# A nanobody against a bacterial heme oxygenase

The starting design was a 120-residue nanobody (VHH) seated against a largely helical site on a biliverdin-producing heme oxygenase from Pseudomonadota.

Target sequence: MDTTTTSTATLSHSQALKAASHGTHERLDQRIMRAEPFAALANYGRFLQVQWRFHHDIAALYARADLALLLPDLAERQRLREIEQDLADLGLALPAPGAQAPALDPEHCPLAEALGWFYVAEGSNLGAALLFKATAALGLDEQRGARHLAGHPDGRLRHWRGFTGMLDAQPLRPAEQELMAGGARAAFTRVHRHVDELLA

Starting design: EVQVVESGGGLVQPGGSLRLSCAASGFPVTGFAVVMGWYRQAPGNQHERVAIISLDGETEYPDSVKGRFTISRDNAKNTGYLQMNSLKSEDTAVYYCAAYGGIFALLRYWGQGTQVTVSS

Predicted complex (target, then binder):
């Protein structure tokens, strides 16, 4: 038994991915904050349109058989329908698609790349707890305007840890790890583009 | 700017208790960390997560501390706490608070660490 391997630090896939995408995520977060998305219903409505664009970009991921094998609850993780209902609650139309297609083929891209995009989507589901509390000041809740931000019945943290547990268990080669990191960075960059187009 | 500051470390005898505090500030959207967590690192070991708590109060613990450690948070103060009971010499480590923020809950901010020593 080689016990020396248990003392050598090796980042889990989720930890490595967090590190590899930190810069793109931080720039996006700062950009969103400058737009003050929760200062008024109009600001939130534009932010909700950004959420719709991103979830529309990745919608086909939720129908992939390979992802469904890895995450039996894959279909329950999708929030696109809830976002559309929230837009309707605010009297907003669905936004036009972005000016350019995403650099993602969600139906056919390599699984590792898909996991990188999915990492960003799943993180947004965990981060929704913060946003949900912010919408209360706007008079919104899980039945009107903030439905897509509401917690999962089984708990947000358990849902996130189910995803990261699956991710950390994947036997990814170094090239696949790089595809995954590239996918996460591309996802944050894509959302940043939607923000620039839709938020002031 | 986001800041994370731990306090409450010290020397304690086996079987004793300590309570660690983690004050977080500077989060731009609501002023809250989405997730707060405690990690520890003993000399020669890698970081081990010992507790996490979500904004909604959901918690997770590894088996090594389950039943002995309790994480909690006061959202109004954006402060997390780790109550450590029935301490063992194996719990000796530098304890780090991590606070997670950003709209995607994927930005992690660390404190400087606080030493916990369990020794007679």
């Amino acid at each position: 038994m080689d016990t020396t391997t248990t003392s050598t630090a090796t980042l889990s896939h989720s930890q490595a991915l967090k590190a590899a995408s930190h810069g793109t995520h931080e720039r996006l977060d700062q950009r969103i904050m400058r737009a003050e998305p929760f200062a008024a219903l109009a600001n939130y409505g534009r932010f909700l349109q950004v959420q719709w664009r991103f979830h529309h970009d990745i919608a086909a991921l939720y129908a992939r058989a390979d992802l469904a094998l890895l995450l039996p609850d894959l279909a329950e993780r999708q929030r696109l329908r809830e976002i559309e209902q929230d837009l309707a609650d605010l009297g907003l139309a669905l936004p036009a698609p972005g000016a350019q297609a995403p650099a993602l083929d969600p139906e056919h891209c390599p699984l590792a790349e898909a996991l990188g995009w999915f990492y960003v989507a799943e993180g947004s589901n965990l981060g929704a707890a913060l946003l949900f509390k912010a919408t209360a000041a706007l008079g919104l809740d899980e039945q009107r305007g903030a439905r897509h931000l509401a917690g999962h019945p089984d708990g947000r943290l358990r849902h996130w840890r189910g995803f990261t547990g699956m991710l950390d268990a994947q036997p990814l080669r170094p090239a696949e790890q790089e595809l995954m990191a590239g996918g996460a960075r591309a996802a944050f960059t894509r959302v940043h583009r939607h923000v620039d187009e839709l938020l002031a | 700017e986001v800041q994370v500051v731990e306090s409450g470390g010290g020397l304690v005898q086996p079987g004793g208790s300590l309570r660690l505090s983690c004050a977080a500030s500077g989060f731009p959207v609501t002023g809250f960390a989405v997730v707060m967590g405690w990690y520890r690192q003993a000399p020669g070991n890698q970081h081990e997560r010992v507790a996490i708590i979500s904004l909604d109060g959901e918690t997770e613990y590894p088996d090594s501390v389950k039943g002995r450690f309790t994480i909690s948070r006061d959202n109004a103060k954006n402060t997390g706490y780790l109550q450590m009971n029935s301490l063992k010499s194996e719990d000796t480590a530098v304890y780090y608070c991590a606070a997670y923020g950003g709209i995607f809950a994927l930005l992690r901010y660390w404190g400087q660490g606080t030493q916990v020593t369990v020794s007679s």

All structures and binding outcomes here are predictions, with no experimental measurement behind them. Numbering runs sequentially along each chain rather than by an antibody scheme.

CDR3 lay among the target's helices, with binder F104 surrounded by target H25, L28, V120, G123, S124 and F188. CDR1 covered a hydrophobic patch formed by target M33, L126 and L130. In CDR2, binder D56 and E60 made salt bridges with target R156 and R161, respectively. Each design was made from the best one so far, called the parent.

## CDR3 and the neighbouring loops

With F32W/G102K/A105Q, the binder was expected to bind less tightly. In the parent, binder A105 rested against target L126, while binder F32 and G102 only grazed target L130. All three side chains grew, so crowding was plausible, but the design could not be placed reliably enough to show it.

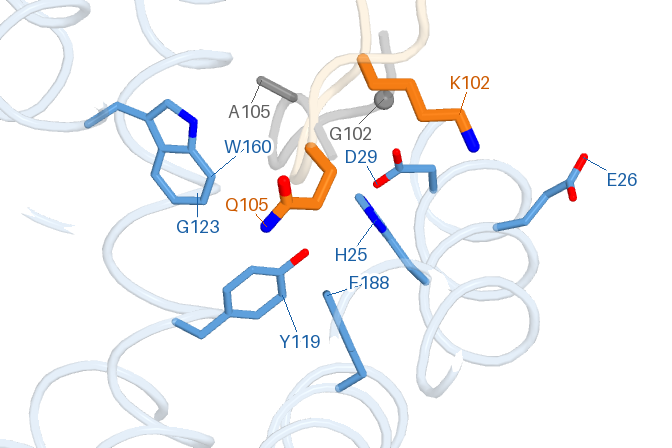
Binder edits A105Q and G102K are shown with target H25, E26, D29 and W160, with old side chains gray, new ones orange and target residues blue. Each close-up shows one of several predicted models, with close polar atoms joined by dashes; the discussion ignores those that don't recur across predictions.

With S54R/F104H, the design likely ranked below the parent as a binder. Binder S54 had just brushed target L157, whereas binder F104 had filled a mostly nonpolar pocket. A smaller, more polar histidine probably suited that pocket less well, although no dependable model emerged and the arginine may have contributed.

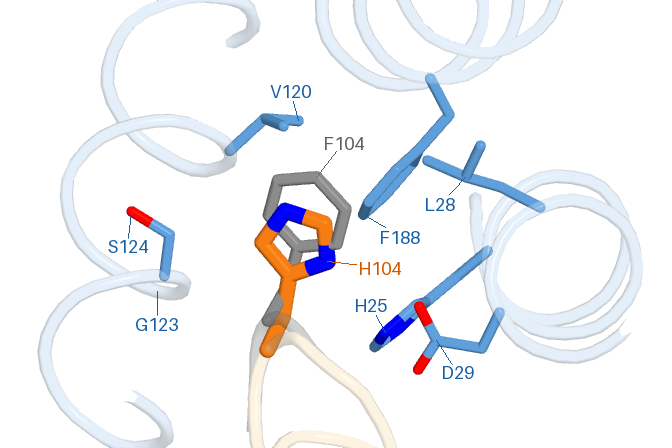
Binder edit F104H is shown with target H25, L28, V120 and F188.

Introducing S54Y/G102Y gave looser predicted binding. Both binder positions had made only glancing contact, and the new arrangement was uncertain. There may have been little room for the rings, or CDR3 may have needed the backbone freedom of glycine.

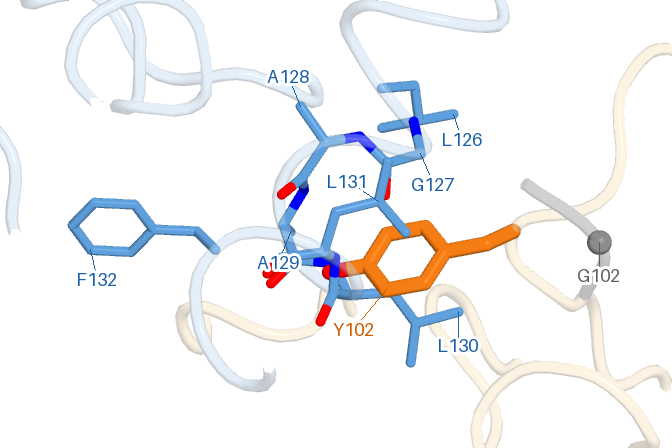
Binder edit G102Y, laid onto the parent's pose, is shown with target L126 through F132.

## CDR1 and the hydrophobic patch

With V29D/T30L, the binder was expected to bind more tightly, and this design became the parent. Binder L30 met target L130 as the threonine had, but with a wholly nonpolar side chain. The new binder D29 kept contact with target M33, yet sat near the like charge of the target's own D29, which also lost its contact with binder L107. Chemically the leucine was the likelier source of the gain, though it was not tested alone.

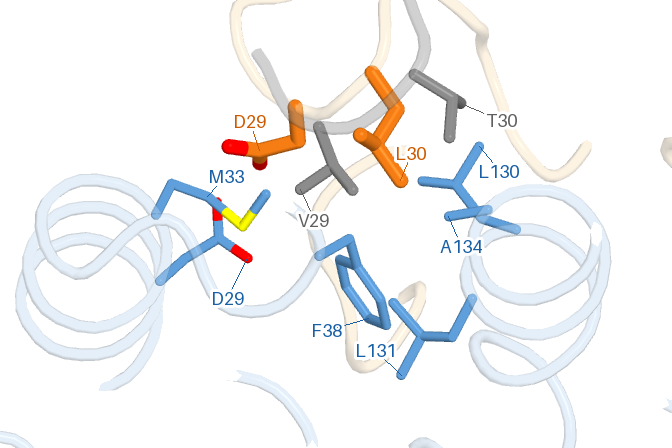
Binder edits V29D and T30L are shown with target D29, M33 and L130.

With D29V/V35L, the design likely ranked above the parent, and both edits were carried forward. Restoring binder V29 removed the pairing of negative charges and gave contacts with target D29, M33 and L130. Binder L35 kept the valine's contact with target L126 and also reached target L157. Elsewhere, binder V34 settled against target L126 and G127, and binder F104 gained a backbone hydrogen bond to target H25. Less repulsion and fuller packing could both have helped.

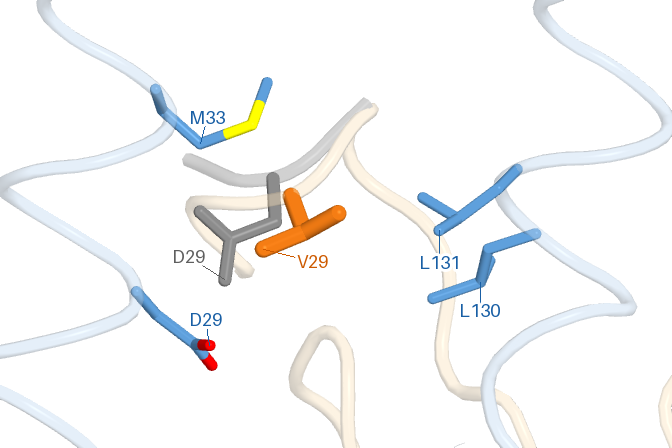
Binder edit D29V is shown with target D29, M33, L130 and L131.

## The CDR3 tip and the CDR2 edge

Introducing I103K/L106W gave much looser predicted binding, with no trustworthy placement. Binder I103 had lain against target D29, I32 and L131, and binder L106 among target H25, Y119, G123, W160 and F188. A charge in the first, partly greasy site and a bulky indole in the second were both plausible liabilities.

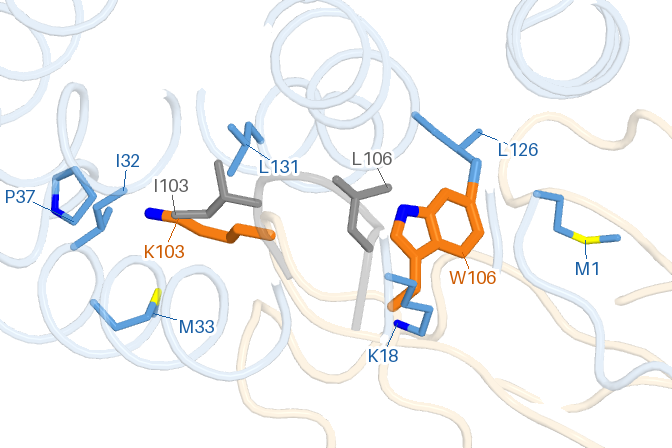
Binder edits I103K and L106W are shown with target K18, I32, M33, L126 and L131.

With L55H/E58Y/Y109F, the binder was expected to bind far less tightly. Binder L55 had nestled against target A129, L130 and K133, and binder E58 had hydrogen-bonded to the backbone of target R156 and L157. Binder Y109 had made only marginal contact. The new complex was too uncertain to read, but losing the leucine's nonpolar surface and the glutamate's carboxylate could have undone the CDR2 edge.

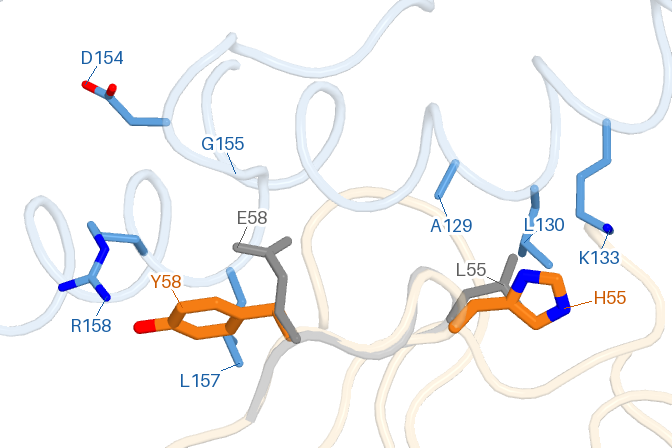
Binder edits E58Y and L55H, laid onto the parent's pose, are shown with target L130, K133, G155 and L157.

## The CDR3 flanks beside target K18

With Y100F/G102A/R108Y, the design likely ranked far below the parent. Binder Y100 and R108 had both leaned on target K18; the new Y108 still did, but F100 found no stable partner and A102 stayed peripheral. CDR1 gained some contacts and lost others, and binder E58 lost its hydrogen bond to the backbone of target R156. These shifts did not readily explain so large a drop.

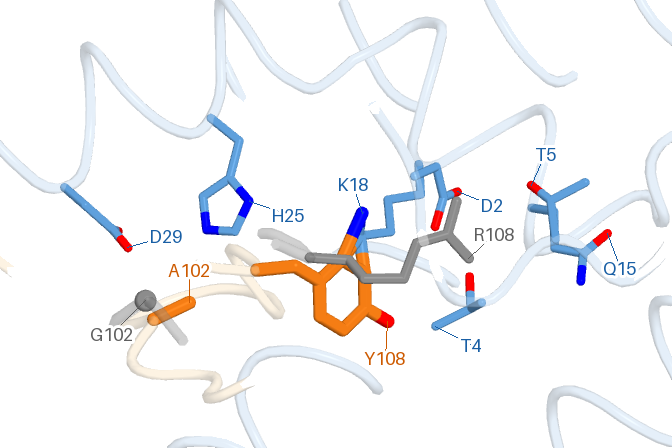
Binder edits R108Y and G102A are shown with target Q15, K18, H25 and D29.

Introducing Y100D/L106T/R108A gave tighter predicted binding, and this design became the parent. Binder D100 formed a salt bridge with target K18, while trimming binder R108 removed a positive charge from beside that lysine. Binder T106 gave up much of the leucine's packing but stayed against target Y119 and hydrogen-bonded to target H25. Binder I52 also picked up target R161. Better matching of charges and polar groups was a reasonable explanation, though no single edit could take the credit.

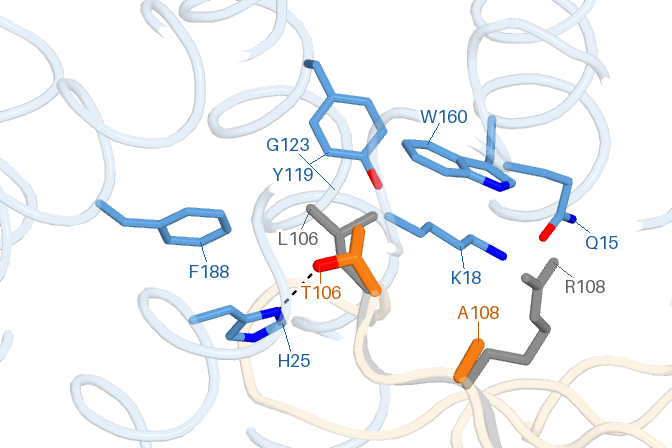
Binder edits L106T and R108A are shown with target K18, H25, Y119 and W160.

## CDR3 along the helices, and the surrounding loops

With D56R/A105Y/Y109N, the binder was expected to bind far less tightly, and it sat differently. Reversing the charge of binder D56 removed the salt bridge with target R156. Binder N109 lay against target K18, without the tyrosine's contact with target H22 or its hydrogen bond to target E26. Binder Y105 left target L126 for I32 and V191 and hydrogen-bonded to target H25 and Q51, which evidently did not compensate.

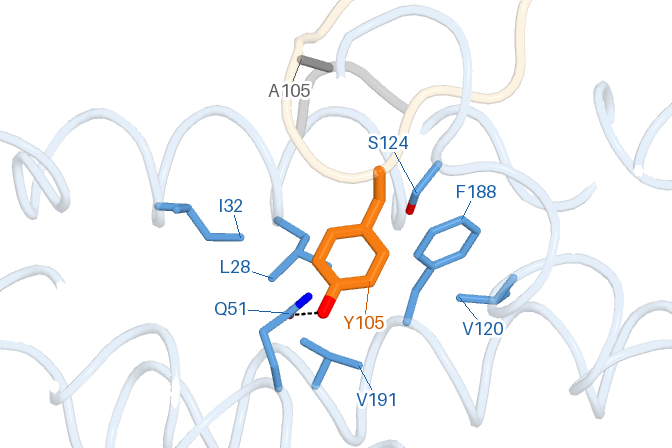
Binder edit A105Y is shown with target I32, Q51 and V191, with the parent laid onto the new pose.

With T106V/Y109Q, the design likely ranked below the parent. Valine resembles threonine but lacks its hydroxyl, and binder V106 touched target K18 and W160 without the hydrogen bond to target H25. Binder Q109 held neither target H22 nor E26, and binder I52, A105 and L107 also lost contacts. The missing hydrogen bonds were a likely cost.

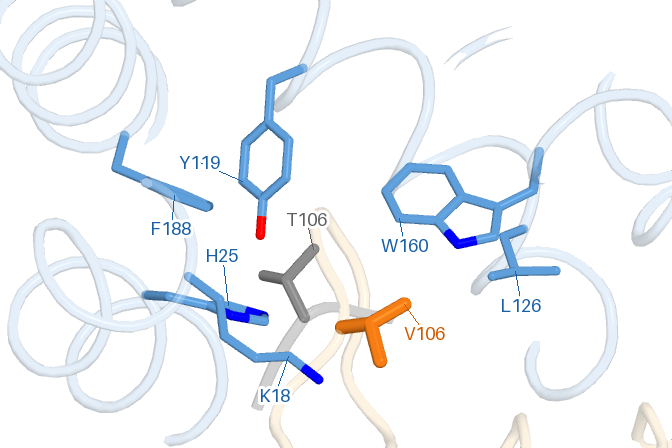
Binder edit T106V is shown with target K18, H25, Y119 and W160.

Introducing I52F/I103W gave looser predicted binding. Binder W103 kept the isoleucine's contacts and extended to target P37 and F38, but binder F52 only skimmed target L157 and R161, where isoleucine had fitted closely. Binder L30 also lost target M33, and binder F104 its backbone hydrogen bond to target H25. The larger rings may have disturbed the seating more than their reach was worth.

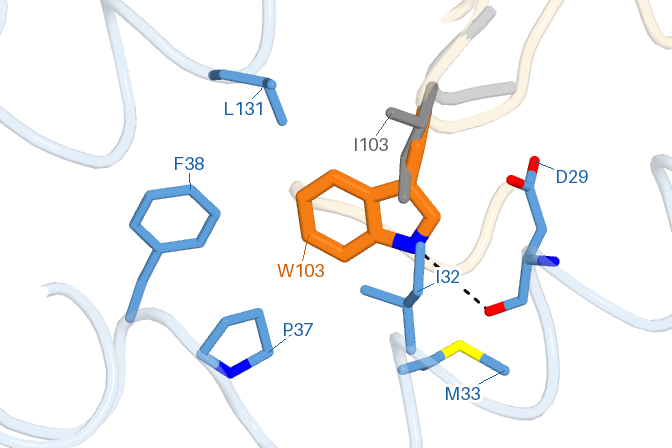
Binder edit I103W is shown with target I32, P37, F38 and L131.

With L55V/D100A, the binder was expected to bind less tightly. The shorter binder V55 kept target L130 and K133 but no longer reached target A129. Binder A100 could not form the salt bridge with target K18, and binder I52 slipped off target R161. This fitted a useful role for the aspartate without isolating it.

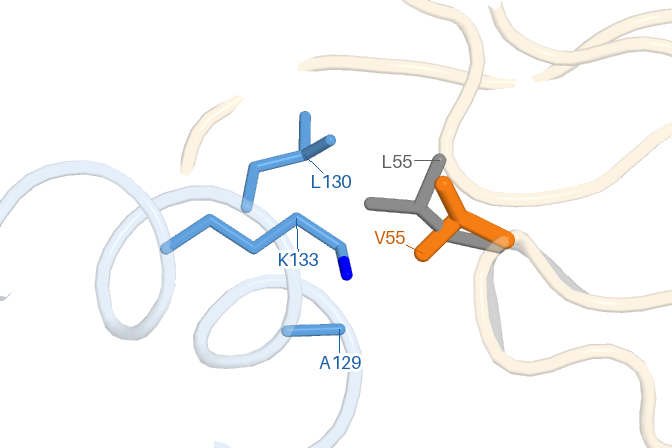
Binder edit L55V is shown with target A129, L130 and K133.

With A105I/T106P, the design likely ranked below the parent. Binder I105 moved from target L126 into the pocket lined by target H25, V120 and F188, while binder F104 lost target V120 and met target I32. Binder P106 took over target L126 but lacked the threonine's hydrogen bond. The loop seemed to have shifted to a poorer fit, despite a new backbone hydrogen bond from binder I105 to target H25.

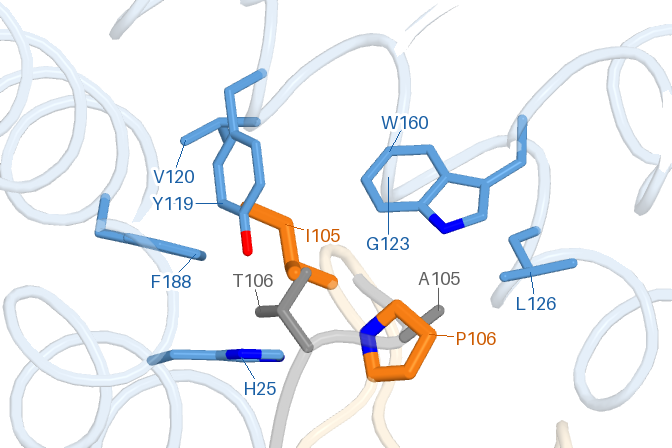
Binder edits A105I and T106P are shown with target H25, V120, L126 and F188.

Introducing L30W/F104V gave looser predicted binding. Binder V104 remained in the pocket but no longer touched target L28 or V120, suggesting it was too small to fill the space. Binder W30 kept target L130 and traded target M33 for F38, L131 and A134, while binder V29 and I103 lost some packing. Either edit could have been responsible.

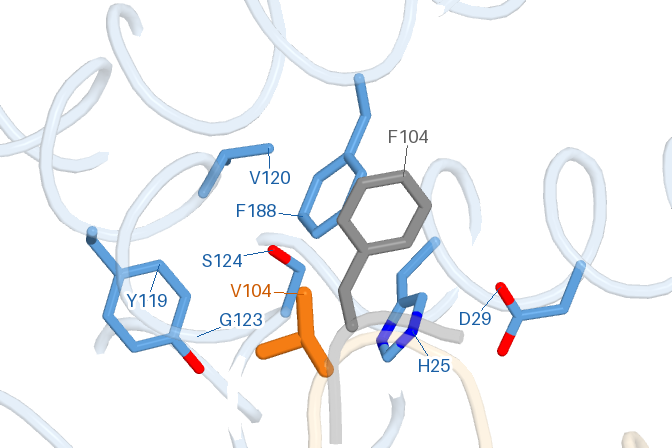
Binder edit F104V is shown with target H25, V120, S124 and F188.

## The whole interface

The best design overall carried T30L/V35L/Y100D/L106T/R108A relative to the start. It was predicted to bind far better than the starting design, with a confidently modelled interface.

Final design: EVQVVESGGGLVQPGGSLRLSCAASGFPVLGFAVLMGWYRQAPGNQHERVAIISLDGETEYPDSVKGRFTISRDNAKNTGYLQMNSLKSEDTAVYYCAADGGIFATLAYWGQGTQVTVSS

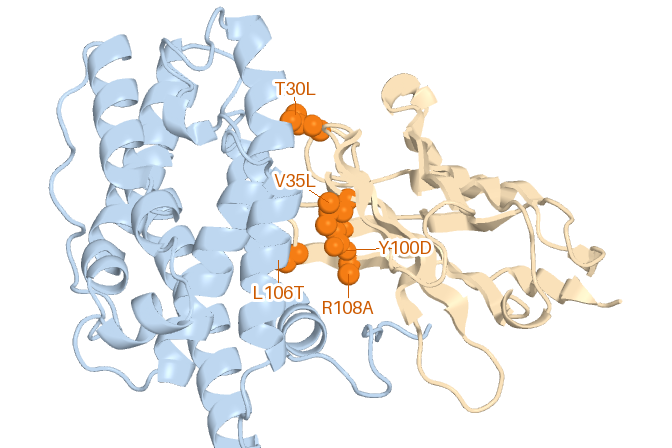
The final complex is shown with the target pale blue, the binder pale orange and the side chains that differ from the start as orange spheres.

The predictions favored a hydrophobic CDR3 tip with polar support on either side. That meant an aromatic binder F104 reaching target L28, V120 and F188, flanked by an aliphatic I103 and a small A105. Around it, they favored hydroxyls at binder 106 and 109 for target H25 and E26, and an acid at binder 100 for target K18, with a small neutral residue at binder 108.

In CDR1, they favored medium aliphatic side chains at binder 29, 30 and 35, facing target M33, L130 and L157. In CDR2, they favored keeping binder I52 and L55 for packing, and acidic D56, E58 and E60 for the target's arginines and nearby backbone.

Designs fared worse when they replaced binder G102 or F104, enlarged binder S54 or A105, added tryptophan at the interface, or removed these salt bridges and hydrogen bonds. Because the edits always came in groups, each preference for a single position remains an inference.